A glutamate on one helix of bacterial quercetin 2,3-dioxygenase stood out in this site, lying within hydrogen-bonding reach of both CDR1 and CDR2 of a nanobody. All structures here were computed, and each reported effect rests on a modelled assessment of the interface, not on a measurement.

The target sequence: MSKRYAKLGPGEGPNYDWENDHTFVKVSGQDTDGAYTLMEDNLKASFALGLHRHDTHAETFYFLEGAVDFYVDGDWHRCTPGTTMHVPPGVPHACRVADGAPARMLMIFQPSGFDGFLAELAKMTEADFADEAKMAELNARYDIVPMGPVPAHPEDRV

The starting nanobody: QVQLVESGGGLVQAGGSLRLSCAASGRSFSSSSMGWFRQAPGKEREFVAVVNGSGDSTDYAHSVKGRFTISRDNAKNTVYLQMNSLKPEDTAVYYCAVGYFFGGLVKISYWGQGTQVTVSS

In silico complex, binder last:
């Protein structure tokens, strides 16, 4: 261990450019001795995250740029820069960028683990992603319980 | 080696219906999620629908829910998209895809070449 602190500037840190977002690990689970993971997420205009829950970890979101429509436990919220959304274990949630426009947020995962999930995803092959059983096993190991699509939003009704 | 070939696109009047097919070859996809994306001119490619390997779990973009139905026939290694009540806004190139579908963590293993759907008013 070369230093007793870590500093990462904009765009620095382990990062993974997915189809719908670009995730950056800013404070790893190793940095915090398992206490939490801090991530930055650059959400592309098509970003949506279907309904899911985590049974053993909490998530906290802090919104930096753009707007995100966030579903938590039956309610929709428009989250704009400066907003905090805390999701305790067991609480169903989903989200999508507002109005098809890019957004940016921080995420805190407590305890840590999600940076390991992303690292495993990054090592997987095209054949792996086509394998439902393997992906379901991965989700289970990282406390991801899918619950369905993004719920209907009042703005989607005509 | 793996190929996904879409068919069934074309020109249709608003309110009409089309059925898209995606024939997969090179391997069986009965244990894989398959889905549809679309891309309108000047827009990013967007998710439309997905069905799991067994065919018993589906998901849809909110813009098409209630109008489109995804299904699959594993004996034919084929996935379908039944598009009803079509609107001009549905005009796009529709792509078949195989991969991992979990919100923003979408990773596509294989893409088709696309089929054009044009909905006239």
């Amino acid at each position: 261990m070369s230093k007793r602190y870590a500093k990462l500037g904009p765009g620095e840190g382990p990062n993974y450019d997915w189809e719908n977002d670009h995730t950056f690990v800013k404070v790893s689970g190793q940095d915090t001795d398992g206490a939490y993971t801090l991530m930055e997420d650059n959400l592309k205009a098509s970003f949506a995250l279907g309904l899911h829950r985590h049974d053993t970890h909490a998530e906290t979101f802090y919104f930096l740029e753009g707007a995100v429509d966030f579903y938590v436990d039956g309610d929709w919220h428009r989250c704009t820069p400066g907003t905090t959304m805390h999701v305790p274990p067991g609480v169903p949630h989903a989200c999508r960028v507002a109005d098809g426009a890019p957004a940016r947020m921080l995420m805190i995962f407590q305890p840590s683990g999600f940076d390991g999930f992303l690292a495993e995803l990054a090592k997987m092959t095209e054949a792996d992603f086509a394998d439902e059983a393997k992906m379901a096993e991965l989700n289970a190991r990282y406390d991801i319980v899918p619950m369905g699509p993004v719920p209907a939003h009042p703005e989607d009704r005509v | 080696q793996v190929q996904l070939v879409e068919s069934g696109g074309g020109l249709v009047q608003a309110g009409g219906s089309l059925r898209l097919s995606c024939a997969a070859s090179g391997r069986s996809f009965s244990s894989s999620s398959m889905g549809w994306f679309r891309q309108a001119p000047g827009k990013e490619r967007e998710f439309v629908a997905v069905v799991n390997g067994s065919g018993d779990s589906t998901d849809y973009a909110h813009s098409v829910k209630g109008r489109f139905t995804i299904s699959r026939d594993n004996a034919k290694n084929t996935v379908y998209l039944q598009m009803n009540s079509l609107k001009p806004e549905d005009t796009a190139v529709y792509y078949c895809a195989v991969g991992y579908f979990f919100g923003g963590l979408v990773k596509i293993s294989y893409w088709g070449q696309g089929t054009q759907v044009t909905v006239s008013s």

With both chains numbered sequentially, not by an antibody scheme, that glutamate was Glu132. It bonded to the binder's Ser31, Ser33 and Gly53. The binder's CDR3 ran across the neighbouring helical surface, with Tyr100 against the target's Leu121, Phe129 and Met135, and Leu105 against its Trp18, Phe117, Leu118 and Leu121.

Substituting asparagine 52 to serine in CDR2 was predicted to be about neutral for binding. The asparagine had only grazed the target's Glu132, and the serine did the same, so there was apparently little to lose. Elsewhere the binder's Tyr100 settled against the target's Asn139, while its Val106 eased off Glu19. The starting design remained the running best.

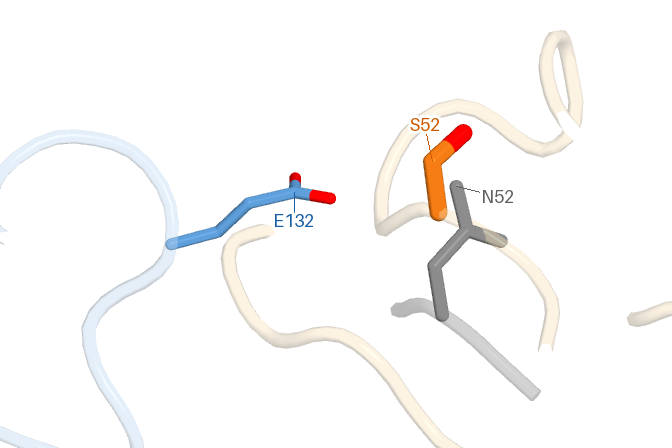
Asparagine 52 to serine beside Glu132, with the old side chain in gray, the new one in orange and the target in blue. Throughout, dashed lines are the polar contacts of just the one model drawn; some don't hold up in repeat predictions, and the text doesn't count them.

Next door, glycine 53 to serine improved predicted binding relative to the running best. Glycine could offer the target's Glu132 only a backbone hydrogen bond. Serine kept that and added one from its side chain. A small hydroxyl is a natural partner for a carboxylate, which probably accounts for the gain. Ser53 was carried forward.

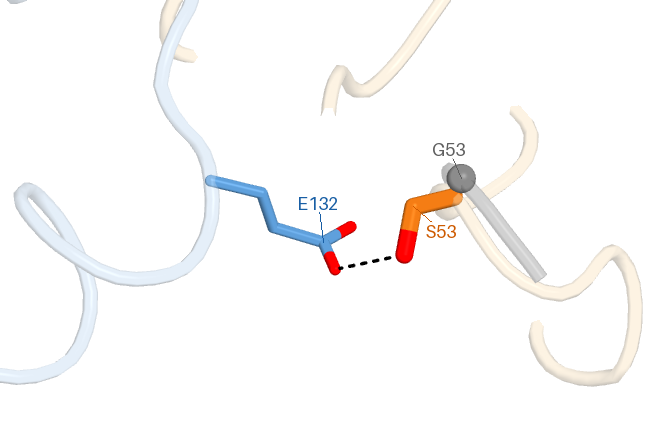
Glycine 53 to serine, shown with the target's Glu132.

With leucine 105 to isoleucine in CDR3, modelled binding dropped. The leucine had rested on the target's Trp18, Phe117 and Leu118, whereas the isoleucine found no lasting contact. Isoleucine branches closer to the backbone, and that shape may have been awkward in the loop as it then stood. Leucine stayed.

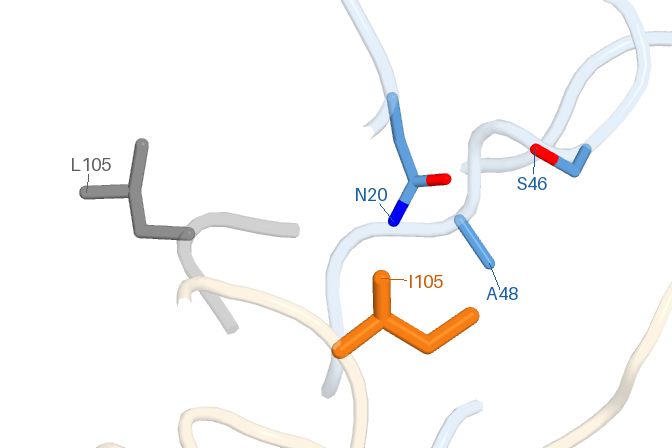
Leucine 105 to isoleucine near the target's Asn20, Ser46 and Ala48, with the old binder superimposed on the new pose.

Valine 106 to alanine had little predicted effect. The valine had merely brushed the target's Trp18, Glu19 and Asn20, and the alanine held none of them steadily. Curiously, the binder's Leu105 also came away from Trp18, Phe117 and Leu118 at no evident cost, so those lost contacts alone hardly explain the previous result. The running best was unchanged.

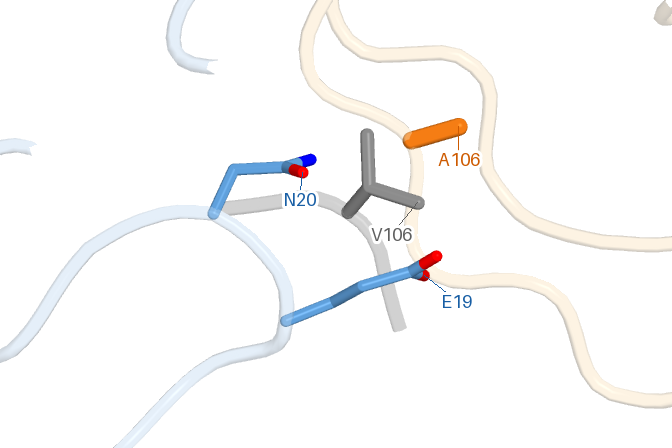
Valine 106 to alanine, with the target's Glu19 and Asn20.

The variant carrying asparagine 52 to glutamine was predicted to bind more weakly than the running best. The longer amide reached the target's Glu132 and lay against it, but formed no hydrogen bond. Since serine had been tolerated here, extra length may have crowded the glutamate without satisfying it. The substitution was dropped.

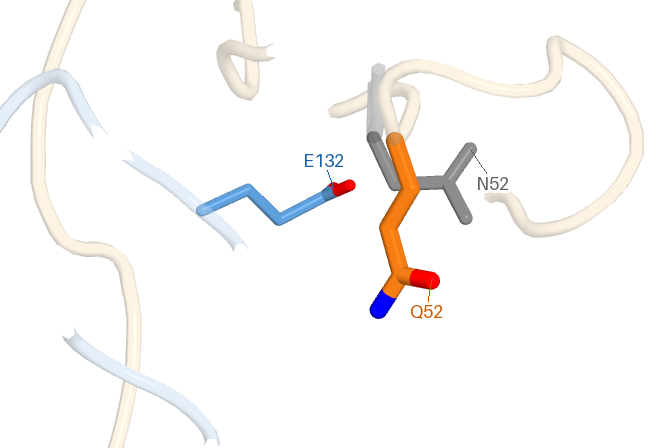
Asparagine 52 to glutamine, next to the target's Glu132.

On changing glycine 99 to glutamine in CDR3, predicted binding fell sharply, and the nanobody could no longer be placed with confidence. The glycine had sat just at the edge of contact with the target's Phe129 and Ala130. There may be no room for a long side chain there, or the loop may need a backbone conformation that glycine allows. Gly99 was retained.

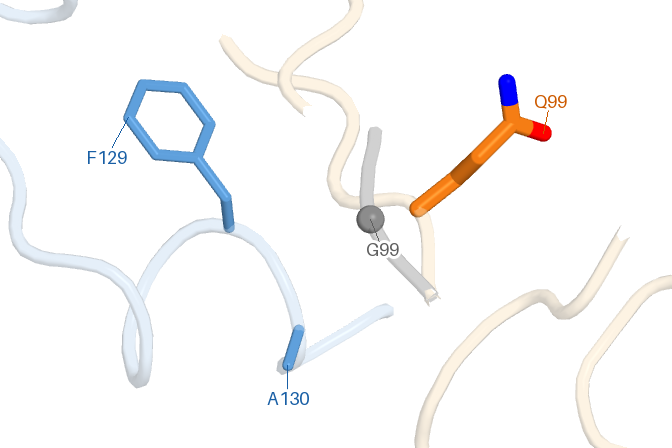
Glycine 99 to glutamine by the target's Phe129 and Ala130, with the variant superimposed on the earlier pose.

Glycine 104 to proline, further along CDR3, was favorable for predicted binding. The glycine had made a main-chain hydrogen bond with the target's Ala48. Proline gave that up and laid its ring against Phe114, Phe117 and Ile144. The neighbours adjusted: the binder's Phe102 left Ile144 and gained a backbone hydrogen bond to Asn139, and its Leu105 withdrew from Phe117 and Leu118. A nonpolar ring suits such a greasy patch, and it may also have stiffened the loop. This variant became the running best.

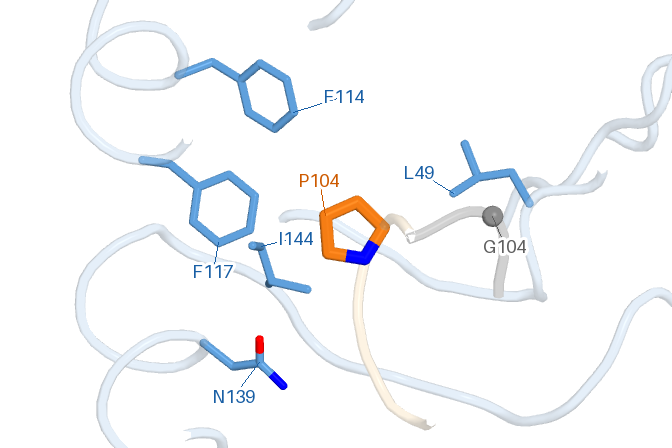
Glycine 104 to proline among the target's Leu49, Phe114, Phe117, Asn139 and Ile144, with the old binder superimposed on the new pose.

Serine 33 to alanine in CDR1, together with glycine 103 to aspartate in CDR3, greatly weakened predicted binding and left no reliable model of the complex. Alanine lacks the hydroxyl with which Ser33 had bonded to the target's Glu132. Aspartate brought bulk and charge to a spot where glycine had only skimmed the target's Asn139. Either could have done the damage, and neither was kept.

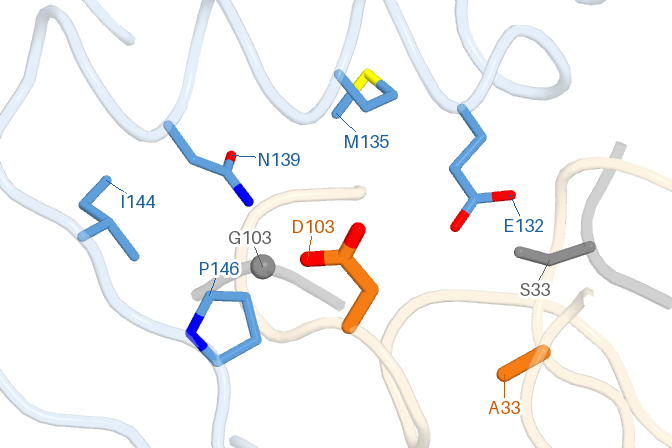
Serine 33 to alanine and glycine 103 to aspartate, with the target's Glu132, Met135, Asn139, Ile144 and Pro146.

Given tyrosine 100 to leucine, expected binding dropped steeply, again without a trustworthy pose. The tyrosine had lain against the target's Leu121, Phe129, Met135 and Asn139, bonding to Phe129 through the main chain and to Asn139 through its side chain. Leucine is hydrophobic too, but it has neither the broad ring nor the polar tip, and this site probably uses both. Tyr100 stayed.

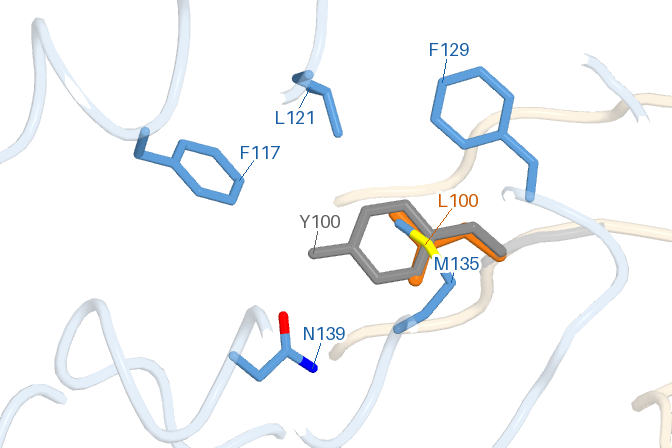
Tyrosine 100 to leucine amid the target's Phe117, Leu121, Phe129, Met135 and Asn139, with the variant superimposed on the earlier pose.

Serine 53 to tyrosine was strongly unfavorable in the prediction, and the binder's placement became uncertain. Serine had held the target's Glu132 by both backbone and side chain. Tyrosine also carries a hydroxyl, but at the far end of a large ring, presumably too distant to serve the same carboxylate. The serine was kept.

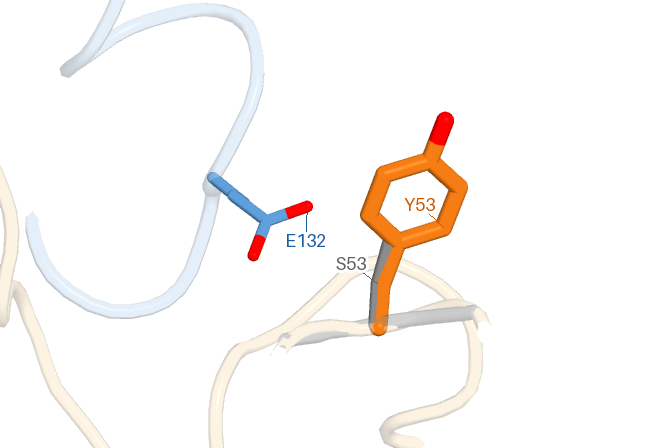
Serine 53 to tyrosine near the target's Glu132, with the variant superimposed on the earlier pose.

Combining asparagine 52 to leucine with serine 53 to isoleucine left predicted binding far below the running best. Leu52 scarcely met the target's Glu132, much like the asparagine, while Ile53 pressed against it without the serine's hydrogen bonds. The binder's Tyr110 picked up the target's Ala130, but its Phe102 lost the bond to Asn139. Trading polar partners for hydrocarbon beside a charge is a plausible cause, though the two substitutions could not be separated. Both were discarded.

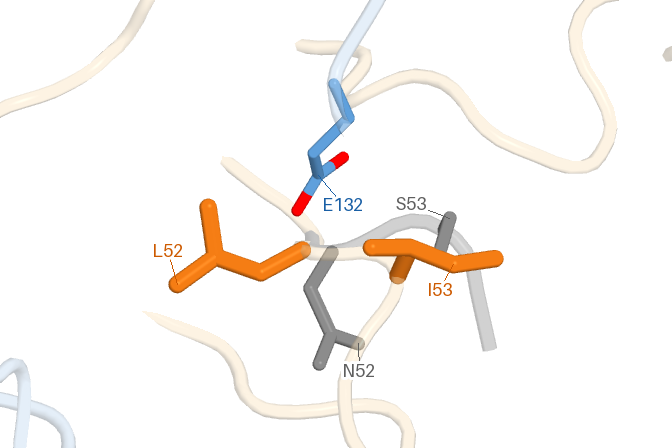
Asparagine 52 to leucine and serine 53 to isoleucine at the target's Glu132, with the old binder superimposed on the new pose.

With serine 32 to valine in CDR1, modelled binding fell a long way. The serine had hydrogen-bonded to the backbone of the target's Ala130. Valine still touched that residue but had no hydroxyl to offer, which suggests that the bond mattered more than simple contact. Ser32 remained.

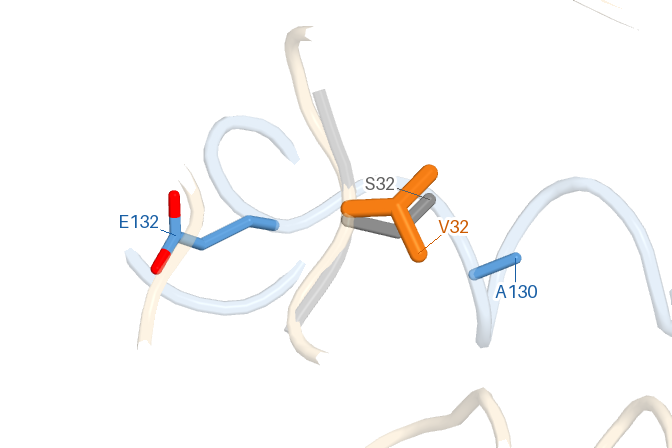
Serine 32 to valine, with the target's Ala130 and Glu132.

Phenylalanine 102 to tryptophan, paired with leucine 105 to isoleucine, was highly favorable for predicted binding. The substituted residues themselves showed little reason why. Trp102 kept the backbone bond to the target's Asn139 and lost the phenylalanine's contact with Pro146, and Ile105 lay on Trp18 and Leu121 just as the leucine had. The gains came further along CDR3, where Val106 rested on the target's Glu19 and bonded to its main chain, and Lys107 lay against Trp18. Meanwhile the binder's Glu44, His62 and Ser109 gave up contacts with the target's Ser46, Ala152 and Ala130, respectively.

The loop seems to have reseated. Ile105 had been unfavorable before Pro104 arrived, so its effect probably depends on its neighbours, and Trp102 was never tried alone. The pair went forward together in the new running best.

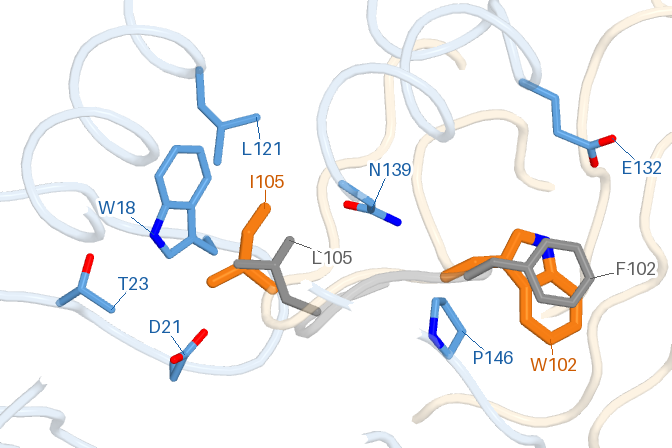
Phenylalanine 102 to tryptophan and leucine 105 to isoleucine, with the target's Trp18, Asp21, Thr23, Leu121, Glu132, Asn139 and Pro146.

Tyrosine 100 to valine weakened predicted binding severely. Of the tyrosine's partners on the target, Phe129, Met135 and Asn139, valine kept only Met135, and the whole pose shifted. The binder's Trp102 lost its bond to Asn139 and its Val106 left Glu19. New contacts from framework Glu44 to the target's Ala45 and Ser46, and from Phe47 to Pro149, did not compensate. As with leucine, a smaller aliphatic side chain seemed unable to anchor the loop, and tyrosine was retained.

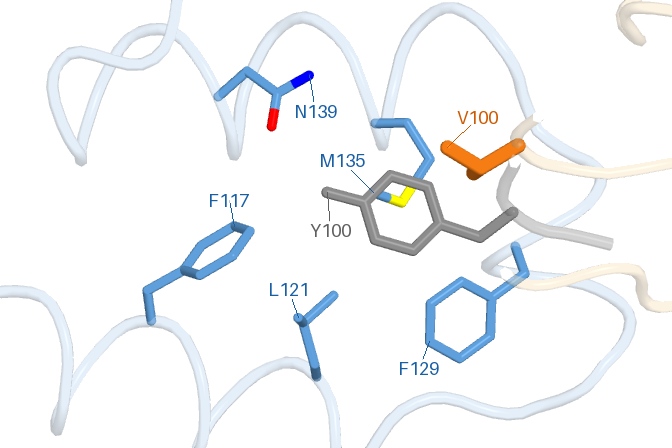
Tyrosine 100 to valine, with the target's Phe117, Leu121, Phe129, Met135 and Asn139.

Given serine 109 to asparagine in CDR3, computed binding dropped markedly. The serine had sat against the target's Glu126 and hydrogen-bonded to its backbone. Asparagine touched both Glu126 and Phe129 but lost that bond, and the binder's His62 regained the target's Ala152. The amide was probably the wrong length and geometry to replace a short hydroxyl, so Ser109 stayed.

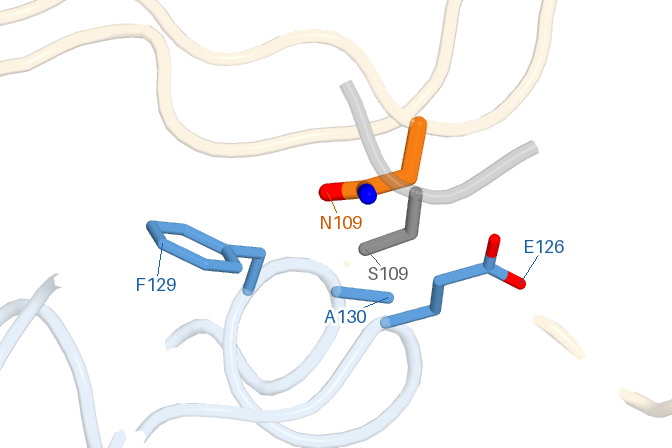
Serine 109 to asparagine, with the target's Glu126, Phe129 and Ala130.

The best design overall therefore carried Ser53, Trp102, Pro104 and Ile105. Its interface was modelled with confidence, and it was predicted to bind far better than the starting nanobody.

Its sequence: QVQLVESGGGLVQAGGSLRLSCAASGRSFSSSSMGWFRQAPGKEREFVAVVNSSGDSTDYAHSVKGRFTISRDNAKNTVYLQMNSLKPEDTAVYYCAVGYFWGPIVKISYWGQGTQVTVSS

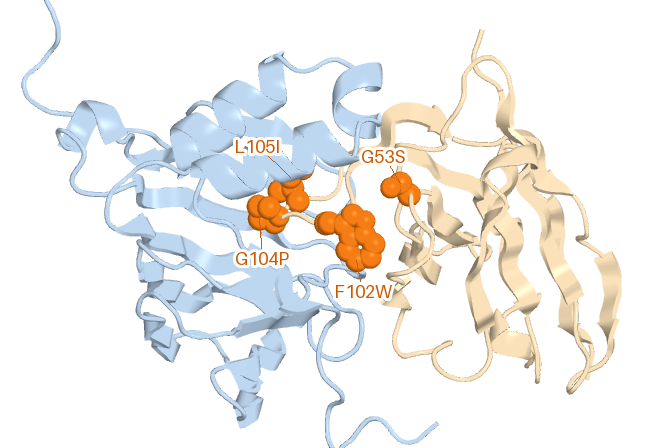
The whole final complex, with the target in pale blue, the binder in pale orange and the side chains that differ from the start as orange spheres.

Against this target, the predictions favor small hydroxyls along the polar helical edge: binder serines at 33 and 53 for the target's Glu132, at 32 for the backbone of Ala130, and at 109 for the backbone of Glu126. They favor tyrosine at 100, spanning the target's Phe129 and Met135 to reach Asn139, and proline at 104 on the nonpolar patch of Phe114, Phe117 and Ile144. With that proline in place, they favor Trp102 and Ile105 as a pair, with the following stretch of CDR3 lying along the target's Trp18 and Glu19.

They disfavor a long side chain at binder position 99, an aliphatic one at 100, and larger residues at 32, 52, 53 or 109. At those last positions, a side chain that touched the target without hydrogen-bonding to it was repeatedly predicted to be a poor trade.